# Tuning an antibody against a B box-type domain

The binder covers a surface of short strands and loops, with one helix at its edge, on a B box-type domain-containing protein from Candidatus Micrarchaeota. Computation supplies every structure here and every judgement of whether binding rises, falls or holds; nothing is measured.

Target: MTTFCERCKREIYRYEVCDYCGRKICNNCMKSSQRATKTKRLVICKDCWSDMEKRKAYKSGRAFNEPVETHIM

Starting antibody Fv: VH: EVQLVESGGGLVQPGGSLRLSCAASGFTISGYYMHWVRQAPGKGLEWVASIFPGDGWTYYADSVKGRFTISADTSKNTAYLQMNSLRAEDTAVYYCARNGGGRYIAYWGQGTLVTVSS VL: DIQMTQSPSSLSASVGDRVTITCRASQSIDDDLAWYQQKPGKAPKLLIYSASTLQYGVPSRFSGSRSGTDFTLTISSLQPEDFATYYCQQNDWWPWTFGQGTKVEIK

Here is the predicted structure of the unmutated complex.
Amino acid sequence: MTTFCERCKREIYRYEVCDYCGRKICNNCMKSSQRATKTKRLVICKDCWSDMEKRKAYKSGRAFNEPVETHIM
Amino acid sequence: EVQLVESGGGLVQPGGSLRLSCAASGFTISGYYMHWVRQAPGKGLEWVASIFPGDGWTYYADSVKGRFTISADTSKNTAYLQMNSLRAEDTAVYYCARNGGGRYIAYWGQGTLVTVSS
Amino acid sequence: DIQMTQSPSSLSASVGDRVTITCRASQSIDDDLAWYQQKPGKAPKLLIYSASTLQYGVPSRFSGSRSGTDFTLTISSLQPEDFATYYCQQNDWWPWTFGQGTKVEIK
Repeated sequence: MTTFCERCKREIYRYEVCDYCGRKICNNCMKSSQRATKTKRLVICKDCWSDMEKRKAYKSGRAFNEPVETHIM
Repeated sequence: EVQLVESGGGLVQPGGSLRLSCAASGFTISGYYMHWVRQAPGKGLEWVASIFPGDGWTYYADSVKGRFTISADTSKNTAYLQMNSLRAEDTAVYYCARNGGGRYIAYWGQGTLVTVSS
Repeated sequence: DIQMTQSPSSLSASVGDRVTITCRASQSIDDDLAWYQQKPGKAPKLLIYSASTLQYGVPSRFSGSRSGTDFTLTISSLQPEDFATYYCQQNDWWPWTFGQGTKVEIK
């Protein structure tokens, strides 16, 4: 079963989930991805990159709406 | 703080109409999925409709297609559910909800009761 | 449409018991499965998302796992505040669908 990019609406069989808005997006609609931890990868779409608070969270390695890390010793 | 406050529930006769509102604060709705999820008395949860206000795309459960319309007014940071041709089986508490960072629902309002009865 | 079959419909347990609740998806949904807790008269509360990721602020006695299309919520040591109804929900593709719920009662 194919799906559609929820940003550009093109039919796709592979997608990423934007960690900042929740949409299933194609590679062309992805702005950036990064490895936040050994087992955690973050993906940000082009629309969420344009949102300053989401971009700030992404650049800090945090998912959007996660609390700021408080275990810093 | 993310808050969702539903309003507009009440008693309505079969065939009638009602509009629910979900006033959002602590975030801008254009960047998220907004959902309506309902729960009939004593029953489980049922997803009703979703909108991504940033692009205007909407999704509906088959049970409400053609009768309900989800919409959003980003200038008021508010989502709406227009319910037409109401039936007894539409009686439920209606929750407004928002996704978290991913696709999952993370935030729920308090709910508003809709009763469809003669 | 993706159907979520949840079992059991209800169970009785004592404080301290290990409780497991299962959901089976009618097709592959990857890890796009969330668990919710609901107490009478209250909105649902997110416990677990992405099958196994604990939501911020949820006690560590809650855990989730996946084996193929079978998903499990486990409460390792049931507490008095855990008596509630639990729902699974898939968010892989529209329409979103919930399991029918599992009521956990005190024995």

HC and LC mark heavy- and light-chain residues, numbered sequentially along each chain. Unmarked residues are the target's. Each variant is compared with the parent sequence, the best design so far.

## Variant 1

Problem: HC Gly31 and HC Gly101 make backbone hydrogen bonds to Lys54 and Tyr20, respectively. LC Asp32 grazes Tyr15, and LC Asp92 holds Lys24 by a salt bridge and a backbone bond. What is the verdict on HC Gly31→Arg, HC Gly101→Leu, LC Asp32→Phe and LC Asp92→Ser?

Solution: Predicted beneficial, so this becomes the parent sequence. The pose shifts. HC Arg31 adds a salt bridge to Asp51, HC Leu101 packs against Tyr20 and Val68, and LC Phe32 rests on Val17. LC Ser92 gives up the salt bridge but keeps the backbone bond. Added nonpolar contact may help, though no mutation can be credited alone.

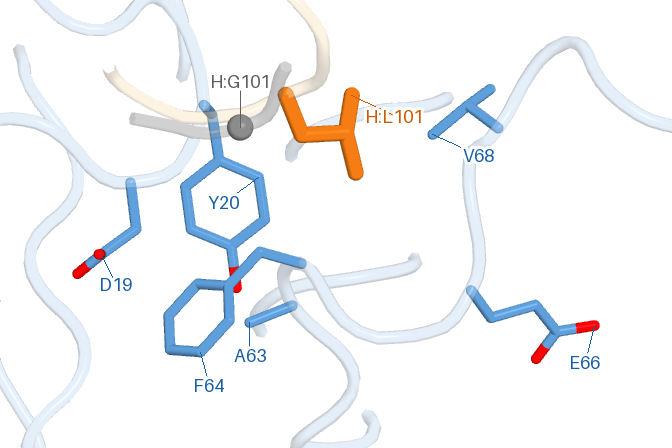
HC Gly101→Leu near Tyr20 and Val68, with the old residue in gray, the new in orange and target residues in blue. Throughout, dashed lines are the polar contacts of just the one model drawn; a bond that most other predictions lack is treated as absent in the text.

## Variant 2

Problem: HC Arg31 pairs with Asp51, HC Trp57 touches Lys9 and the Arg7 backbone, and HC Leu101 lies against Tyr20 and Val68. Is binding preserved with HC Arg31→Gly, HC Trp57→Thr and HC Leu101→Gly?

Solution: Preserved and improved, by prediction; this is the new parent sequence. The pose shifts again. HC Thr57 hydrogen-bonds to Lys9, HC Asp55 switches its salt bridge from Arg23 to Lys9, and LC Phe32 also reaches Tyr15. HC Gly101 bonds backbone to backbone with Tyr20, Cys21 and Gly22, perhaps because glycine allows a close approach. With both glycines restored, the earlier HC mutations appear dispensable.

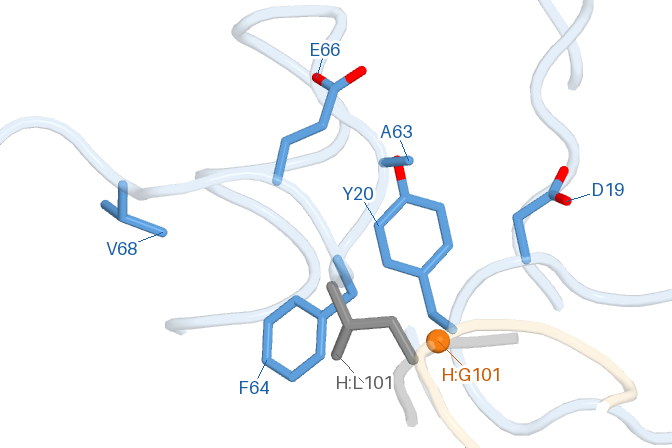
HC Leu101→Gly near Asp19, Tyr20 and Val68.

## Variant 3

Problem: HC Tyr32 packs against Lys54 and Phe64. HC Arg103, in the third heavy-chain loop, forms a salt bridge with Glu6, bonds to the Gly22 backbone and lies across Val17 and Lys24. LC Asp30 bonds to Tyr15, while LC Asn91 has no steady partner. Do HC Tyr32→Ala, HC Arg103→Gly, LC Asp30→Gly and LC Asn91→Asp make a better binder?

Solution: No, predicted far worse, with no reliable pose. Stripping away contacting side chains probably leaves too little to anchor the antibody.

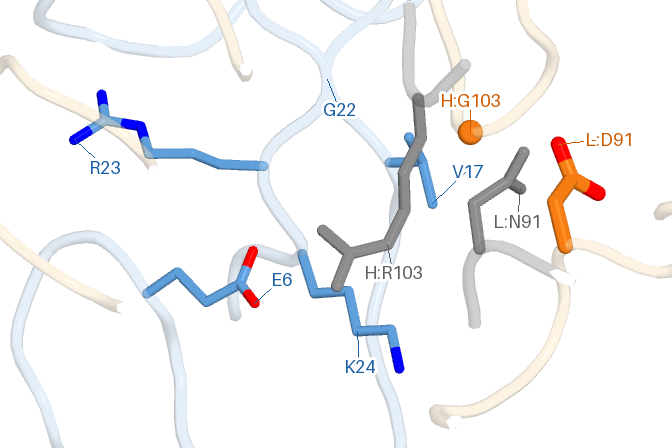
HC Arg103→Gly and LC Asn91→Asp near Glu6, Val17 and Lys24.

## Variant 4

Problem: HC Tyr33 hydrogen-bonds to Glu6 and packs against Arg23. HC Thr57 bonds to Lys9, HC Gly100 has no steady contact, and LC Phe32 covers Tyr15 and Val17. Do HC Tyr33→Lys, HC Thr57→Arg, HC Gly100→Met and LC Phe32→Ile leave binding intact?

Solution: No, predicted binding is badly impaired and the placement is uncertain. Besides the loss of aromatic rings, new positive charges beside Arg23 and Lys9 may be repelled.

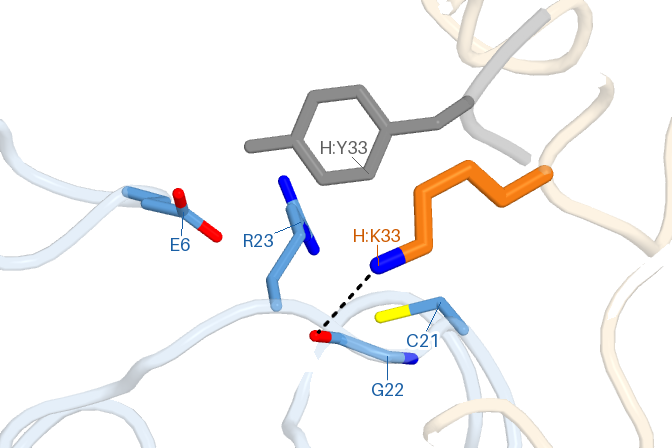
HC Tyr33→Lys near Glu6 and Arg23.

## Variant 5

Problem: HC Phe52 packs against Cys21 and Arg23, HC Asn99 bonds to the Cys21 backbone, and HC Arg103 pairs with Glu6. Is the variant with HC Phe52→Gln, HC Asn99→Leu and HC Arg103→Tyr better, worse or a tie?

Solution: Far worse in the model, which finds no convincing complex. Leucine's side chain cannot hydrogen-bond and tyrosine carries no positive charge, so central polar links are probably lost.

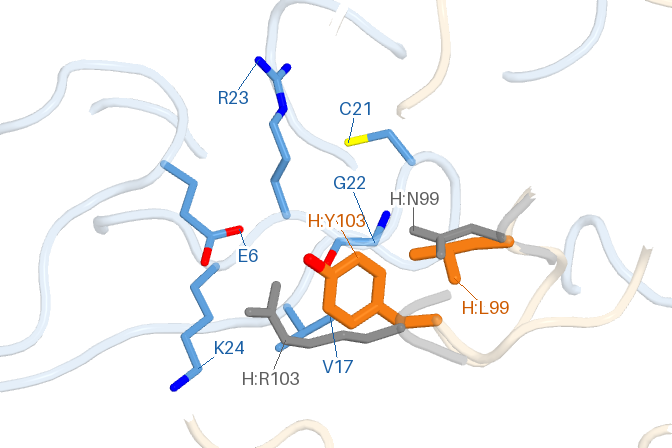
HC Arg103→Tyr and HC Asn99→Leu near Glu6 and Cys21, with the variant laid onto the parent's pose.

## Variant 6

Problem: HC Tyr32 rests on Lys54 and Phe64, HC Phe52 rests on Cys21 and Arg23, and HC Tyr59 only brushes Glu6. What is the verdict on HC Tyr32→Phe, HC Phe52→Trp and HC Tyr59→Glu?

Solution: Predicted about neutral, so the parent sequence stays. Both new rings keep the same partners, HC Glu59 finds no steady one, and LC Phe32 loses its packing on Tyr15. The two aromatic sites seem to tolerate a change of ring.

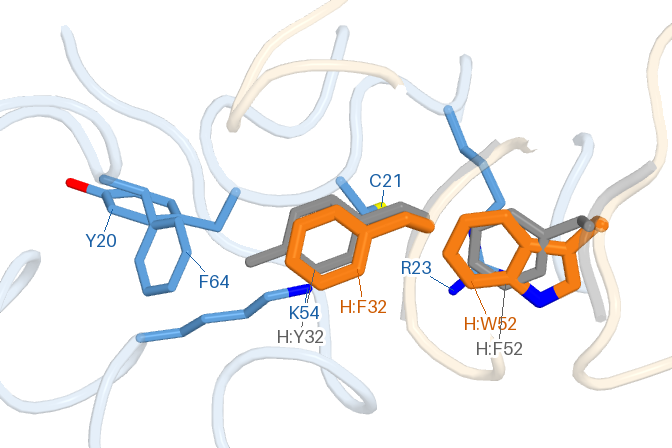
HC Tyr32→Phe and HC Phe52→Trp near Lys54, Phe64, Cys21 and Arg23.

## Variant 7

Problem: HC Asn99 and HC Gly101 bond to the target backbone around Cys21, HC Arg103 reaches Glu6 and Gly22, and LC Phe32 covers Tyr15 and Val17. Is binding preserved with HC Asn99→Leu, HC Gly101→Gln, HC Arg103→Lys and LC Phe32→Leu?

Solution: No, it is predicted to fall sharply. The antibody adopts a different pose, with HC Lys103 against Asp47 and Ile72 and bonded to the Met73 backbone. The other new residues make only glancing contact. Keeping the positive charge is apparently not enough when the neighbouring residues change too.

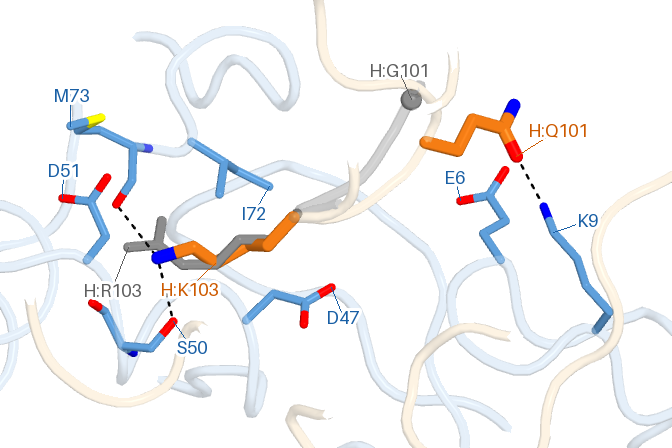
HC Arg103→Lys and HC Gly101→Gln near Lys9, Asp47, Ile72 and Met73, with the parent laid onto the new pose.

## Variant 8

Problem: HC Arg103 pairs with Glu6, LC Gln27 grazes Met1, and LC Tyr56 packs against Pro67. Do HC Arg103→Tyr, LC Gln27→Leu and LC Tyr56→Lys make a better binder?

Solution: No, predicted much worse, and no pose can be trusted. Losing the salt bridge is a plausible cause, although removing the ring from Pro67 may contribute.

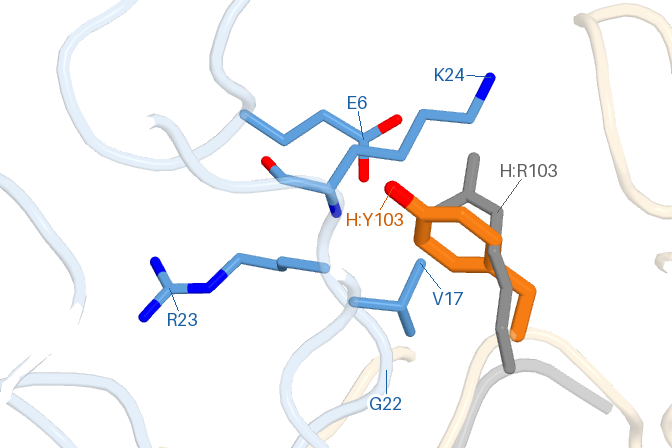
HC Arg103→Tyr near Glu6, Gly22 and Lys24, with the variant laid onto the parent's pose.

## Variant 9

Problem: LC Gln27 grazes Met1, LC Tyr56 rests on Pro67, and LC Trp93 packs against Met1 and Thr3. Do LC Gln27→Trp, LC Tyr56→Leu and LC Trp93→Ser leave binding intact?

Solution: No, they greatly impair predicted binding. LC Trp27 still only grazes Met1 and LC Leu56 keeps Pro67, but LC Ser93 merely brushes Lys24. LC Gln55 also loses its hydrogen bond to Asn65. The missing ring at the target's N-terminus is a likely cost, though it is not tested alone.

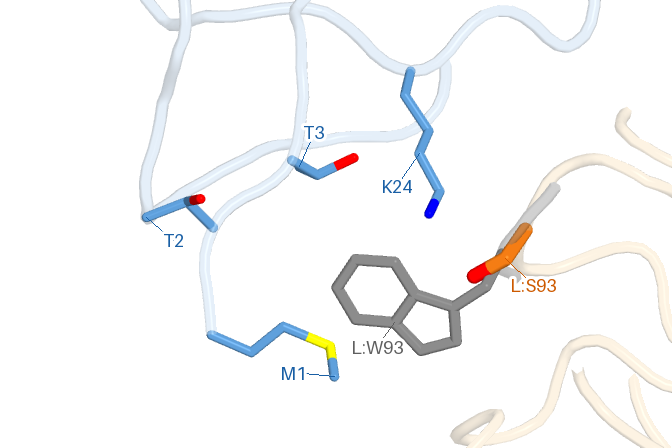
LC Trp93→Ser near Met1, Thr3 and Lys24.

## Variant 10

Problem: HC Tyr33 bonds to Glu6 and packs against Arg23. HC Gly102 skims Cys18, Asp19 and Gly22, and the framework residue LC Tyr49 skims Asn65. Is the variant with HC Tyr33→Phe, HC Gly102→Ser and LC Tyr49→His better, worse or a tie?

Solution: Predicted far worse, without a dependable pose. Phenylalanine lacks the hydroxyl for bonding to Glu6, and serine may crowd the loop. Either could explain why such modest changes cost so much.

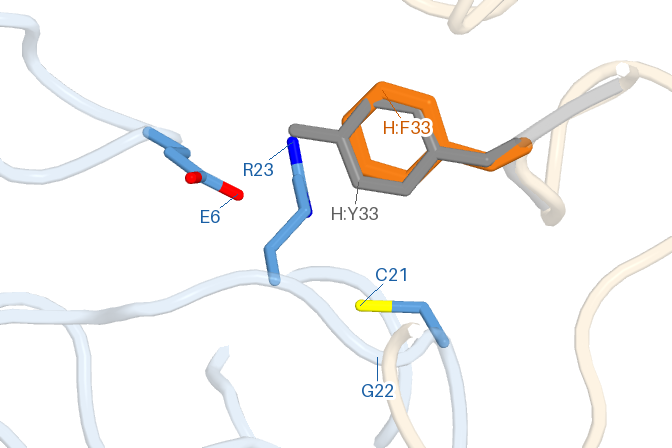
HC Tyr33→Phe near Glu6 and Arg23, with the variant laid onto the parent's pose.

## Variant 11

Problem: HC Tyr33 contacts Glu6 and Arg23, HC Thr57 bonds to Lys9, and HC Gly100 has no steady partner. What is the verdict on HC Tyr33→Ser, HC Thr57→Ser and HC Gly100→Met?

Solution: Strongly detrimental by prediction, with the binding mode unresolved. HC Ser33 has a hydroxyl but probably lacks the reach, and methionine may distort the glycine-rich loop.

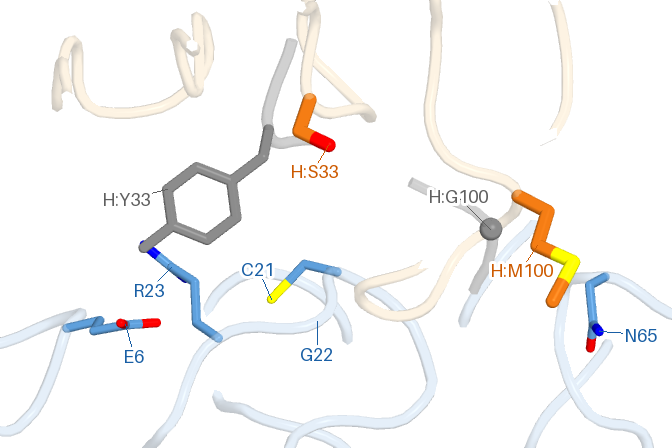
HC Tyr33→Ser and HC Gly100→Met near Glu6, Arg23 and Asn65.

## Variant 12

Problem: HC Tyr32 packs against Lys54 and Phe64, HC Thr57 bonds to Lys9, and HC Arg103 links Glu6 and Gly22. Is binding preserved with HC Tyr32→Asp, HC Thr57→Gln and HC Arg103→Ile?

Solution: No, predicted binding drops steeply and no clear pose emerges. Isoleucine cannot supply arginine's polar bonds, and aspartate is probably a poor partner for Phe64.

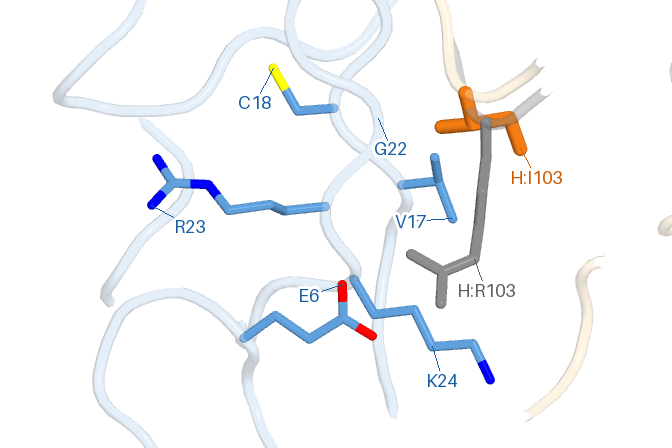
HC Arg103→Ile near Glu6, Val17 and Gly22, with the variant laid onto the parent's pose.

## Variant 13

Problem: HC Tyr33 and HC Arg103 both engage Glu6, LC Tyr56 rests on Pro67, and LC Trp93 covers Met1 and Thr3. Do HC Tyr33→Phe, HC Arg103→Ser, LC Tyr56→Ser and LC Trp93→Phe make a better binder?

Solution: No, predicted far worse, with no credible placement. Glu6 presumably loses both HC partners while the LC side chains at the edges shrink.

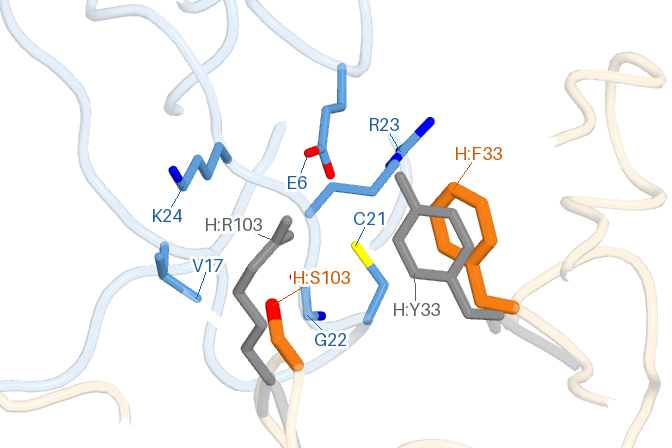
HC Arg103→Ser and HC Tyr33→Phe near Glu6 and Arg23, with the variant laid onto the parent's pose.

## Variant 14

Problem: HC Arg103 pairs with Glu6, HC Ala106 has no steady contact, LC Tyr56 packs against Pro67, and LC Ser92 hydrogen-bonds to Lys24. Do HC Arg103→Pro, HC Ala106→Gly, LC Tyr56→Ser and LC Ser92→Met leave binding intact?

Solution: No, modelled binding suffers severely and the pose is in doubt. Proline removes the charge and may bend the loop, while methionine lacks serine's hydroxyl for Lys24.

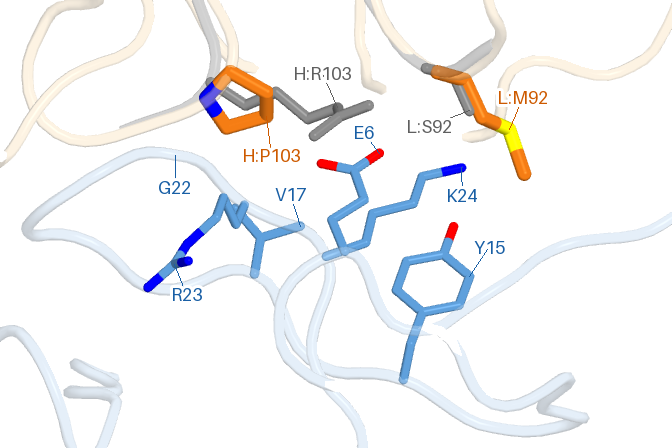
HC Arg103→Pro and LC Ser92→Met near Glu6 and Lys24, with the variant laid onto the parent's pose.

## Variant 15

Problem: HC Tyr33 and HC Arg103 hold Glu6, and HC Asn99 bonds to the Cys21 backbone. Is the variant with HC Tyr33→Glu, HC Asn99→Thr and HC Arg103→Ser better, worse or a tie?

Solution: Much worse by prediction, and the complex cannot be placed reliably. Glu6 would face a like charge just as it loses its positive partner, which probably destabilises the centre of the interface.

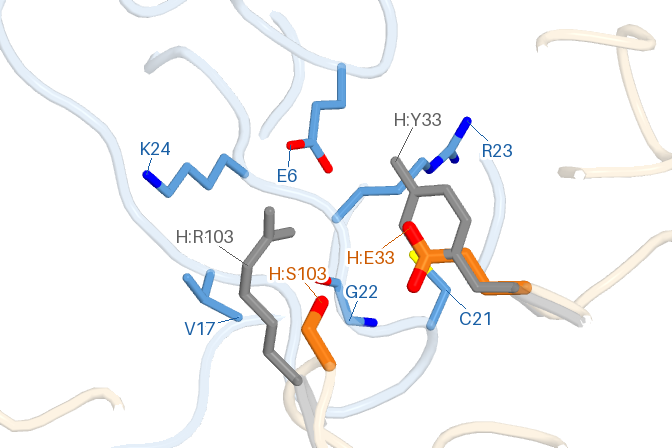
HC Arg103→Ser and HC Tyr33→Glu near Glu6 and Arg23, with the variant laid onto the parent's pose.

## What this target wants

The best design is variant 2, which carries HC Trp57→Thr, LC Asp32→Phe and LC Asp92→Ser. It is predicted to bind far better than the start, and its interface is modelled with confidence.

Final sequence: VH: EVQLVESGGGLVQPGGSLRLSCAASGFTISGYYMHWVRQAPGKGLEWVASIFPGDGTTYYADSVKGRFTISADTSKNTAYLQMNSLRAEDTAVYYCARNGGGRYIAYWGQGTLVTVSS VL: DIQMTQSPSSLSASVGDRVTITCRASQSIDDFLAWYQQKPGKAPKLLIYSASTLQYGVPSRFSGSRSGTDFTLTISSLQPEDFATYYCQQNSWWPWTFGQGTKVEIK

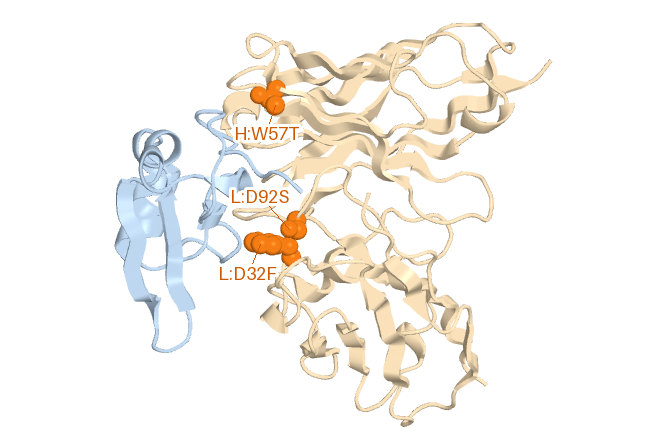
The final complex, with the target in pale blue, the binder in pale orange and side chains that differ from the start as orange spheres.

At the centre, the predictions favor surrounding Glu6 with HC Arg103, HC Tyr33 and LC Trp94, which supply a positive charge and hydrogen-bond donors. Every variant replacing HC Arg103 or HC Tyr33 fares far worse, although neither is changed alone. Alongside them, HC Asn99 and a compact HC Gly101 bond to the backbone from Tyr20 to Gly22.

Around this centre, the predictions favor aromatic rings: HC 32 on Lys54 and Phe64, HC 52 on Cys21 and Arg23, LC 32 on Tyr15 and Val17, and LC 93 on Met1 and Thr3. The two HC sites accept a different ring. Small polar residues suit the lysines, with HC Thr57 and HC Asp55 at Lys9 and LC Ser92 at Lys24.

The predictions argue against removing Glu6's partners, trading contacting rings for small or charged side chains, and adding bulk to the glycine run at HC 100–102. Because mutations always come in groups, each of these preferences remains an inference.